# Fitting a minibinder to a MarR family regulator

The target was a MarR family transcriptional regulator, or possibly one domain of it: MSGSSSGTGGDKTEAKTRAEAPKERTDAVERLTAAGRENSAATVMFHSAVAARQGLSATESKTLDLLERGGPLTAKELAARTELAPASVTGLVDRLEGKGFVRRVKHPTDKRRVLIEIRREKLADLAAVFEDWKREVDELCEEFTVAELETVIRFFQGATERQRRATARLAE

The starting design was a 74-residue minibinder: SSFMKLLDLFFSLLSNAPFMTPEERKEAAEYLKREMEKRGASAELGRTFLKIYKRVYGDDPDVVKVFEEFIASQ

A model of the two together, with the target as the first chain:
Amino acid sequence: MSGSSSGTGGDKTEAKTRAEAPKERTDAVERLTAAGRENSAATVMFHSAVAARQGLSATESKTLDLLERGGPLTAKELAARTELAPASVTGLVDRLEGKGFVRRVKHPTDKRRVLIEIRREKLADLAAVFEDWKREVDELCEEFTVAELETVIRFFQGATERQRRATARLAE
Amino acid sequence: SSFMKLLDLFFSLLSNAPFMTPEERKEAAEYLKREMEKRGASAELGRTFLKIYKRVYGDDPDVVKVFEEFIASQ
């Protein structure tokens, strides 16, 4: 008689023991996966809190692209490039200025005219946040041995490589 | 937007750099450089990114060189 008829009390005990043997690995992988999801979500929230993450409209984002690539523009030039009415450009610039992304400056050759330009100091203000972040990470790493850090590095390298390949396939 | 995507990549570099080897930081910086080139980023954006990186991480010569190459190529 083959294995199906050997389901005695001993078989149940052995089957339960074998099922419990892989549970430690399964539990560890589940905890690792959950920690990875939580870290990814925290990273996204951190980047959103640090960067311009206030749900910029498509028009607001296009305006920042124009100003980044083309330098300061008048409201008239922005209206032409965004195909917006002048009142709409005023509201757009007011919102971007309120969010700290742009400022109004006087035109260098016609002081009655105003240029809109990107506030680059907004980015520099964020440098202090990343200095604090680096300090926090240095402190965390002090809690681990070199061998433990090497294991963590190996995992992150593998995950990063796999993610990059997946991203490249989607871009094709 | 291209500007926002480049900011996201740069902030990802800044936040992940403490967990990277020097070679990995160089590779990540090279990836960002290629994306900046592809999207037509200004030399001013490159100079801004370089200034911030140096303030946070100091003189990381391989990464600094990558940003300097981008700036010079614009």

The site on the target was mostly helical. It offered a hydrophobic surface that included Leu123, Leu126, Ala127, Phe130, Trp133 and Val137, along with charged residues such as Asp65, Glu68, Arg120 and Glu131. The binder met it mainly with its first and third helices and the loops beside them.

The structures and effects on binding described here are a prediction model's presumably reasonable guesses, and none was measured. At each step, a script made one or two substitutions in the baseline, meaning the best design so far.

## The third helix and the loop by Trp133

Step 1 tried T48Q in the binder's third helix and came out about level in the prediction, so the baseline stayed as it was. Thr48 had rested against the target's Leu123. The longer glutamine kept that contact and also reached the target's Arg120, but the extra reach brought no evident advantage.

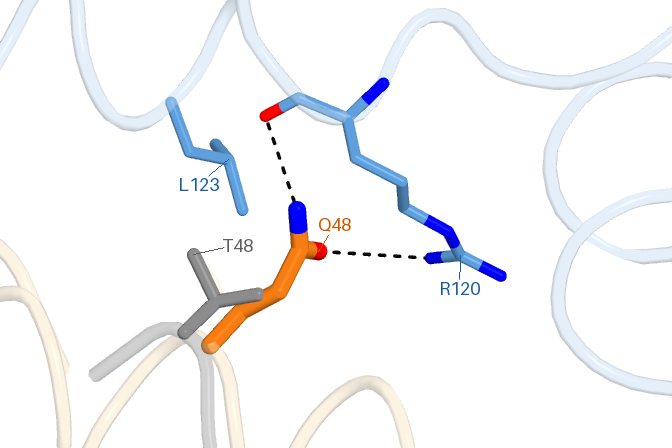
T48Q beside the target's Arg120 and Leu123, with the old side chain in gray, the new one in orange and target residues in blue. Here and below, any dashes link polar atoms that lie close in one sampled model; some don't hold up in repeat predictions, and the text doesn't count them.

Step 2 paired F19R, in the loop after the first helix, with L45V in the third helix, and was predicted to diminish binding sharply. Phe19 had lain against the target's Trp133 and Val137, and Leu45 against its Glu68. The variant could not be placed on the target with any confidence. Putting a charge on a hydrophobic patch was a plausible cause, though the shorter valine may also have contributed.

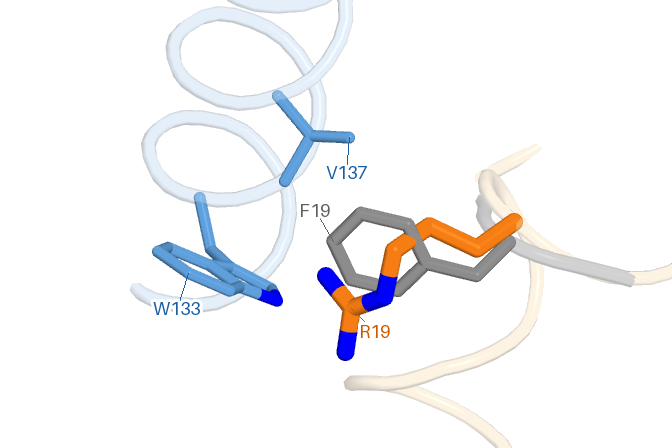
F19R with the target's Trp133 and Val137, the variant overlaid on the earlier design's pose.

## Along the first helix

In step 3, the first-helix substitutions S12E and S15A came out ahead in the prediction, and both entered the baseline. Glu12, like the serine before it, only grazed the target's His47. Ser15 had touched the target's Phe46 and hydrogen-bonded to His47. Ala15 gave up those contacts and settled against the target's Phe130, keeping a hydrogen bond from its backbone to Trp133.

Elsewhere, the binder's Phe3 reached the target's Leu123, and its Phe11 reached Ala127, which the binder's Arg55 and Val56 no longer touched. Alanine may have suited the aromatic surroundings, and both new residues favor helices more than serine does, but neither was tested alone.

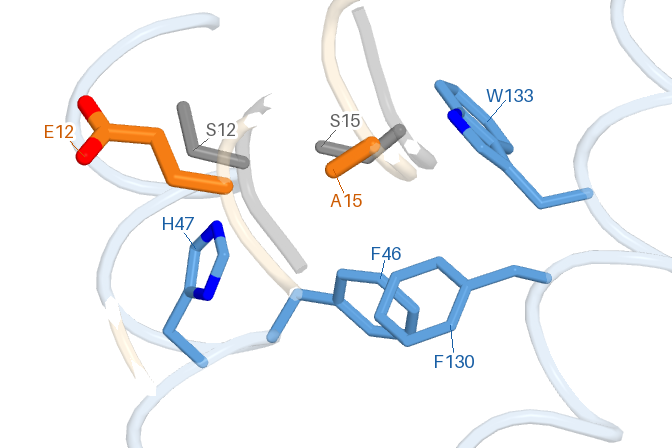
S15A and S12E with the target's Phe46, His47, Phe130 and Trp133.

Step 4 made F3I near the start of the same helix and was predicted to diminish binding. Isoleucine preserved the contacts with the target's Leu64, Asp65 and Glu68, as well as the backbone hydrogen bond to Asp65, but lost Leu123. The aromatic ring apparently spanned a gap between target helices that the shorter, branched side chain could not.

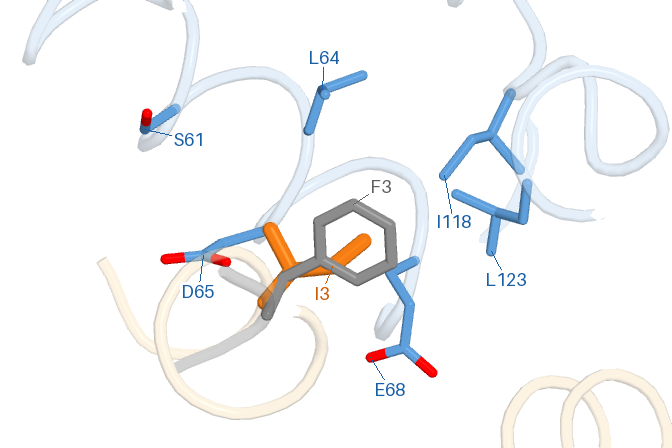
F3I among the target's Ser61, Leu64, Asp65, Glu68, Ile118 and Leu123.

Step 5 tried F3E at that position and came out far behind in the prediction. No reliable bound arrangement emerged, so there were no new contacts to compare. Phe3 had sat among the target's Leu64 and Leu123 and its acidic Asp65 and Glu68. A glutamate there probably sacrificed hydrophobic packing while bringing like charges together. The baseline kept Phe3.

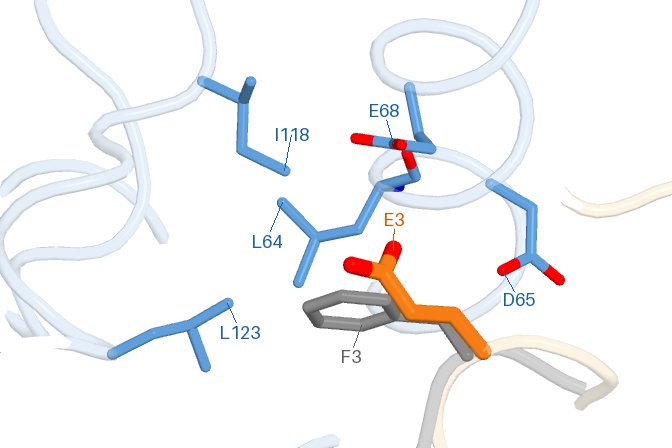
F3E with the target's Leu64, Asp65, Glu68, Ile118 and Leu123.

## Around the target's Leu123 and Arg120

Step 6 combined E27W in the second helix with I52V in the third, a pair predicted to diminish binding greatly. Glu27 had made no consistent contact with the target, whereas Ile52 had nestled against its Leu123, Ala124 and Ala127. The variant's position on the target was uncertain. Valine, one carbon smaller, may have underfilled that patch, or the tryptophan may have disturbed the binder itself.

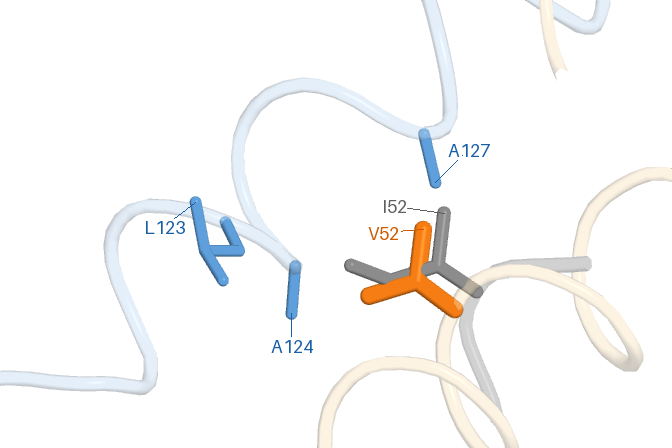
I52V facing the target's Leu123, Ala124 and Ala127.

With F11I in the first helix, step 7 left predicted binding essentially unchanged and was not carried forward. Phe11 had touched the target's Val50, Leu126, Ala127 and Phe130. Isoleucine kept Val50 and Leu126, lost the others and picked up His47. Meanwhile, the binder's Phe10 met Leu126, its Arg55 met Ala127, and its Ser42 hydrogen-bonded to Arg120. These additions may have offset the loss of the ring.

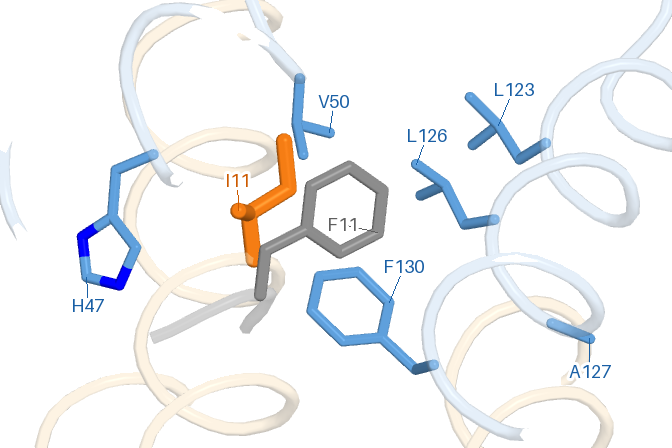
F11I with the target's His47, Val50, Leu123, Leu126, Ala127 and Phe130.

Step 8 introduced E24T in the second helix and S42N in the loop before the third, and came out far behind in the prediction. Glu24 had touched the target's Gln157, while Ser42 had hydrogen-bonded to both the side chain and the backbone of the target's Glu68. The variant had no dependable placement. The larger asparagine may not have fitted that close polar arrangement, although its effect could not be separated from that of E24T.

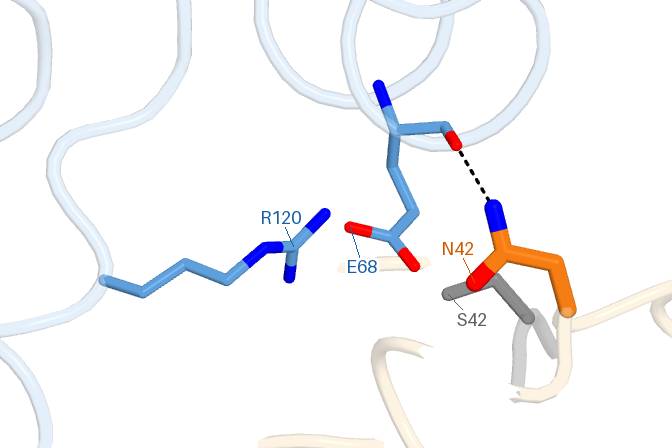
S42N near the target's Glu68 and Arg120.

In step 9, E12V and I52L together were predicted to diminish binding. Val12 made fuller contact with the target's His47 than glutamate had, and Leu52 met the same target residues as isoleucine: Leu123, Ala124 and Ala127. The only contact lost was between the binder's Phe11 and Ala127, so the contacts explained little. Leucine's different branching or valine's weaker preference for helices could have mattered.

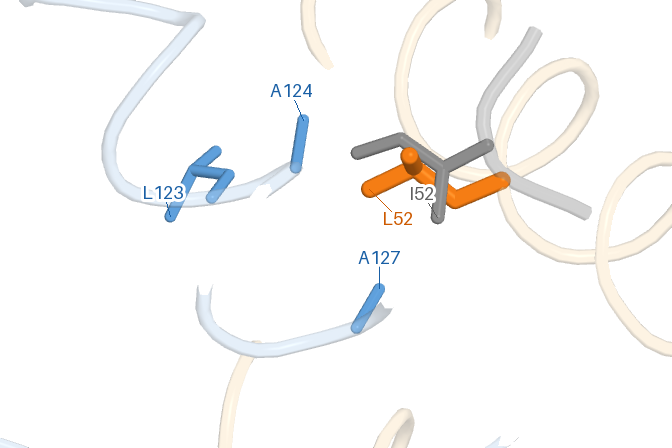
I52L against the target's Leu123, Ala124 and Ala127.

Step 10 brought in E24W and I52M, which finished far behind the baseline in the prediction. Trp24 kept the target's Gln157 and added Thr160, while Met52 held Leu123 and Ala124 but lost Ala127. The binder's Thr21 gained a hydrogen bond to Gln157 and its Arg55 touched Ala127, but its Phe11 and Ala15 parted from Ala127 and Phe130, respectively. New contacts at the edge seemingly did not make up for looser packing in the center. Ile52 remained in the baseline.

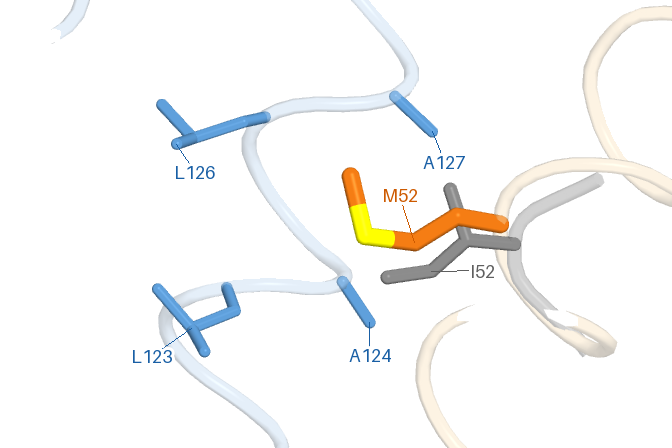
I52M with the target's Leu123, Ala124, Leu126 and Ala127.

Step 11 tested L45S alone in the third helix and was predicted to diminish binding. Leu45 had leaned on the target's Glu68, whereas serine hydrogen-bonded to both Glu68 and Arg120. The binder's Arg55 and Val56 regained Ala127, but its Phe3 lost Leu64 and Leu123, and its Phe11 lost Ala127. Leucine's bulk may have helped seat those rings. Hydrogen bonds near a protein's surface also compete with water, so they often repay little of the cost of lost packing.

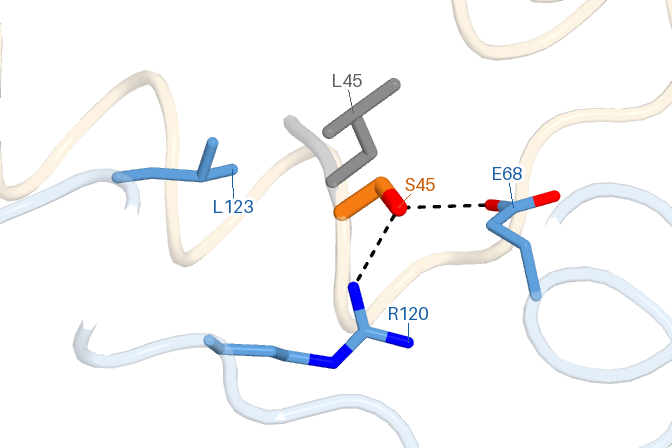
L45S beside the target's Glu68, Arg120 and Leu123.

## The ends of the binding helices

Step 12 joined M4R in the first helix to R55K in the third and was predicted to boost binding, making this the new baseline. Met4 had rested on the target's loop residue Leu56, and Arg4 instead hydrogen-bonded to that residue's backbone. Lys55 preserved arginine's packing and salt bridge with the target's Glu131.

The binder's Phe3 also gained the target's Ile118, and its Ser1 exchanged a hydrogen bond to Asp65 for one to the backbone of Ser61. A long hydrogen-bond donor such as arginine suits a loop with available carbonyls, but either substitution could have supplied the gain.

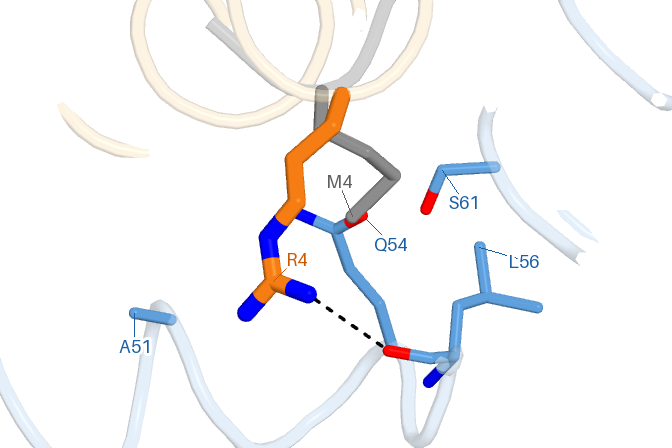
M4R with the target's Ala51, Gln54, Leu56 and Ser61.

Step 13 made Y57F toward the end of the third helix, came out ahead in the prediction and was kept. Both rings lay against the target's Lys134. The binder's Pro18 now touched Lys134 too, while its Ser1 lost the hydrogen bond to Ser61. Because the substitution removed only a hydroxyl, a purely nonpolar ring may have fitted better beside lysine's hydrocarbon stem or within the binder itself.

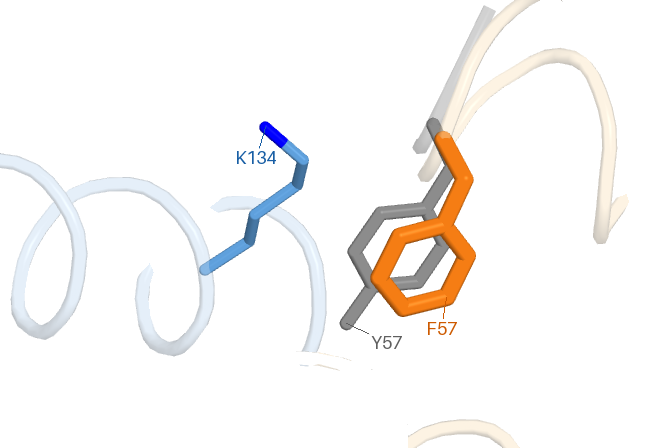
Y57F next to the target's Lys134.

In step 14, R4P and L7M in the first helix were predicted to diminish binding heavily. In this baseline, Arg4 had hydrogen-bonded through its own backbone to the target's Gln54, besides bonding to the backbone of Leu56. Proline replaced those bonds with packing against Leu56 and Ser61. Met7 kept leucine's contacts with the target's Gln54 and Leu123.

The binder also lost Ser1's contact with Ser61, Ser2's backbone hydrogen bond to Asp65 and Phe11's contact with Arg53. Proline is rigid and cannot donate hydrogen bonds, so it may have unsettled the start of the helix, though a cost from methionine could not be excluded.

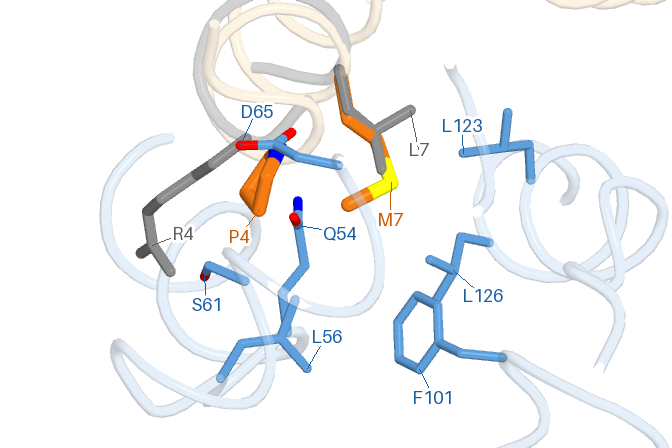
R4P and L7M with target residues including Gln54, Leu56, Ser61, Asp65 and Leu123.

Step 15 placed E44Y and T48W on the third helix and came out far behind in the prediction. Glu44 had lain against the target's Arg120, which tyrosine only brushed. Trp48 touched Arg120 and Leu123, just as threonine had in this baseline. Removing a negative charge beside arginine could have been costly, as could crowding two large rings onto neighboring helical turns.

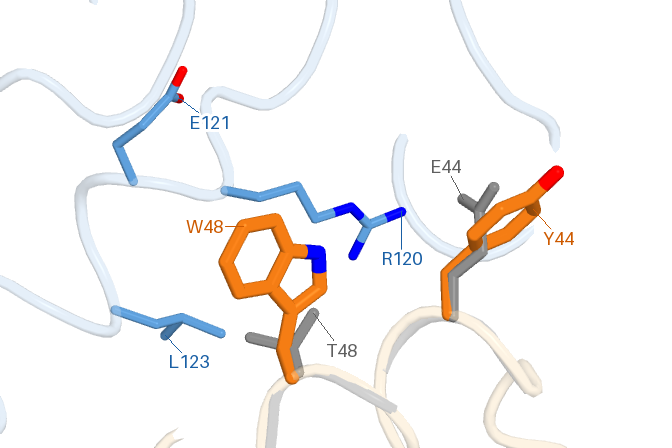
T48W and E44Y with the target's Arg120, Glu121 and Leu123.

## The interface as a whole

The best design overall was the baseline set at step 13: SSFRKLLDLFFELLANAPFMTPEERKEAAEYLKREMEKRGASAELGRTFLKIYKKVFGDDPDVVKVFEEFIASQ

It carried M4R, S12E, S15A, R55K and Y57F, and came out far ahead of the starting design in the prediction, with a confidently modelled interface. Some contacts had shifted along the way. The binder's Glu12 now hydrogen-bonded to the target's His47 and touched Val50, its Ala15 met both Phe46 and Phe130, and its Ser1 again bonded to Asp65.

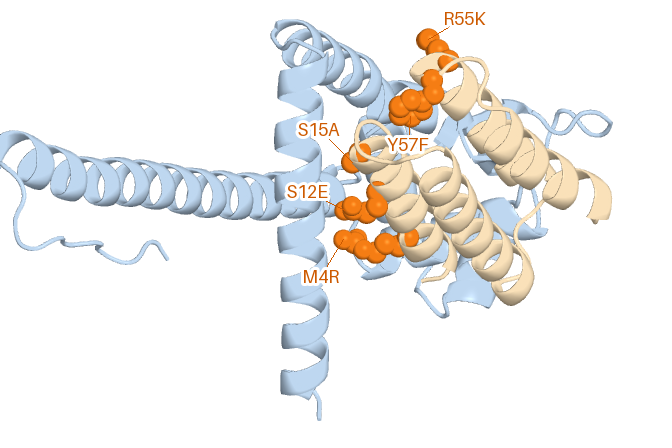
The final complex, with the target in pale blue, the binder in pale orange and side chains that differ from the start as orange spheres.

The predictions favored a closely fitted hydrophobic face on the binder. Phe3, reaching from the target's Leu64 to Leu123, beat both isoleucine and glutamate, and Leu45 beat serine. Phenylalanine was preferred to tyrosine at position 57, while position 11 accepted phenylalanine or isoleucine. Ile52, against the target's Leu123 and Ala124, and Phe19, against its Trp133 and Val137, also looked worth keeping, although they were only ever changed alongside another residue.

Around that face, the favored binder had a small Ala15 among the target's aromatic rings, Glu12 by His47, Arg4 bonding to the Leu56 backbone, Ser42 bonding to Glu68, an acidic Glu44 by Arg120 and a basic Lys55 opposite Glu131. The evidence for each came from paired substitutions. Position 48 tolerated either threonine or glutamine.

The predictions argued most directly against an acid at binder position 3 and against trading packing for hydrogen bonds at 45. More tentatively, they disfavored a charge at 19, proline at 4, a reshaped side chain at 52 and large aromatic rings at 44 and 48.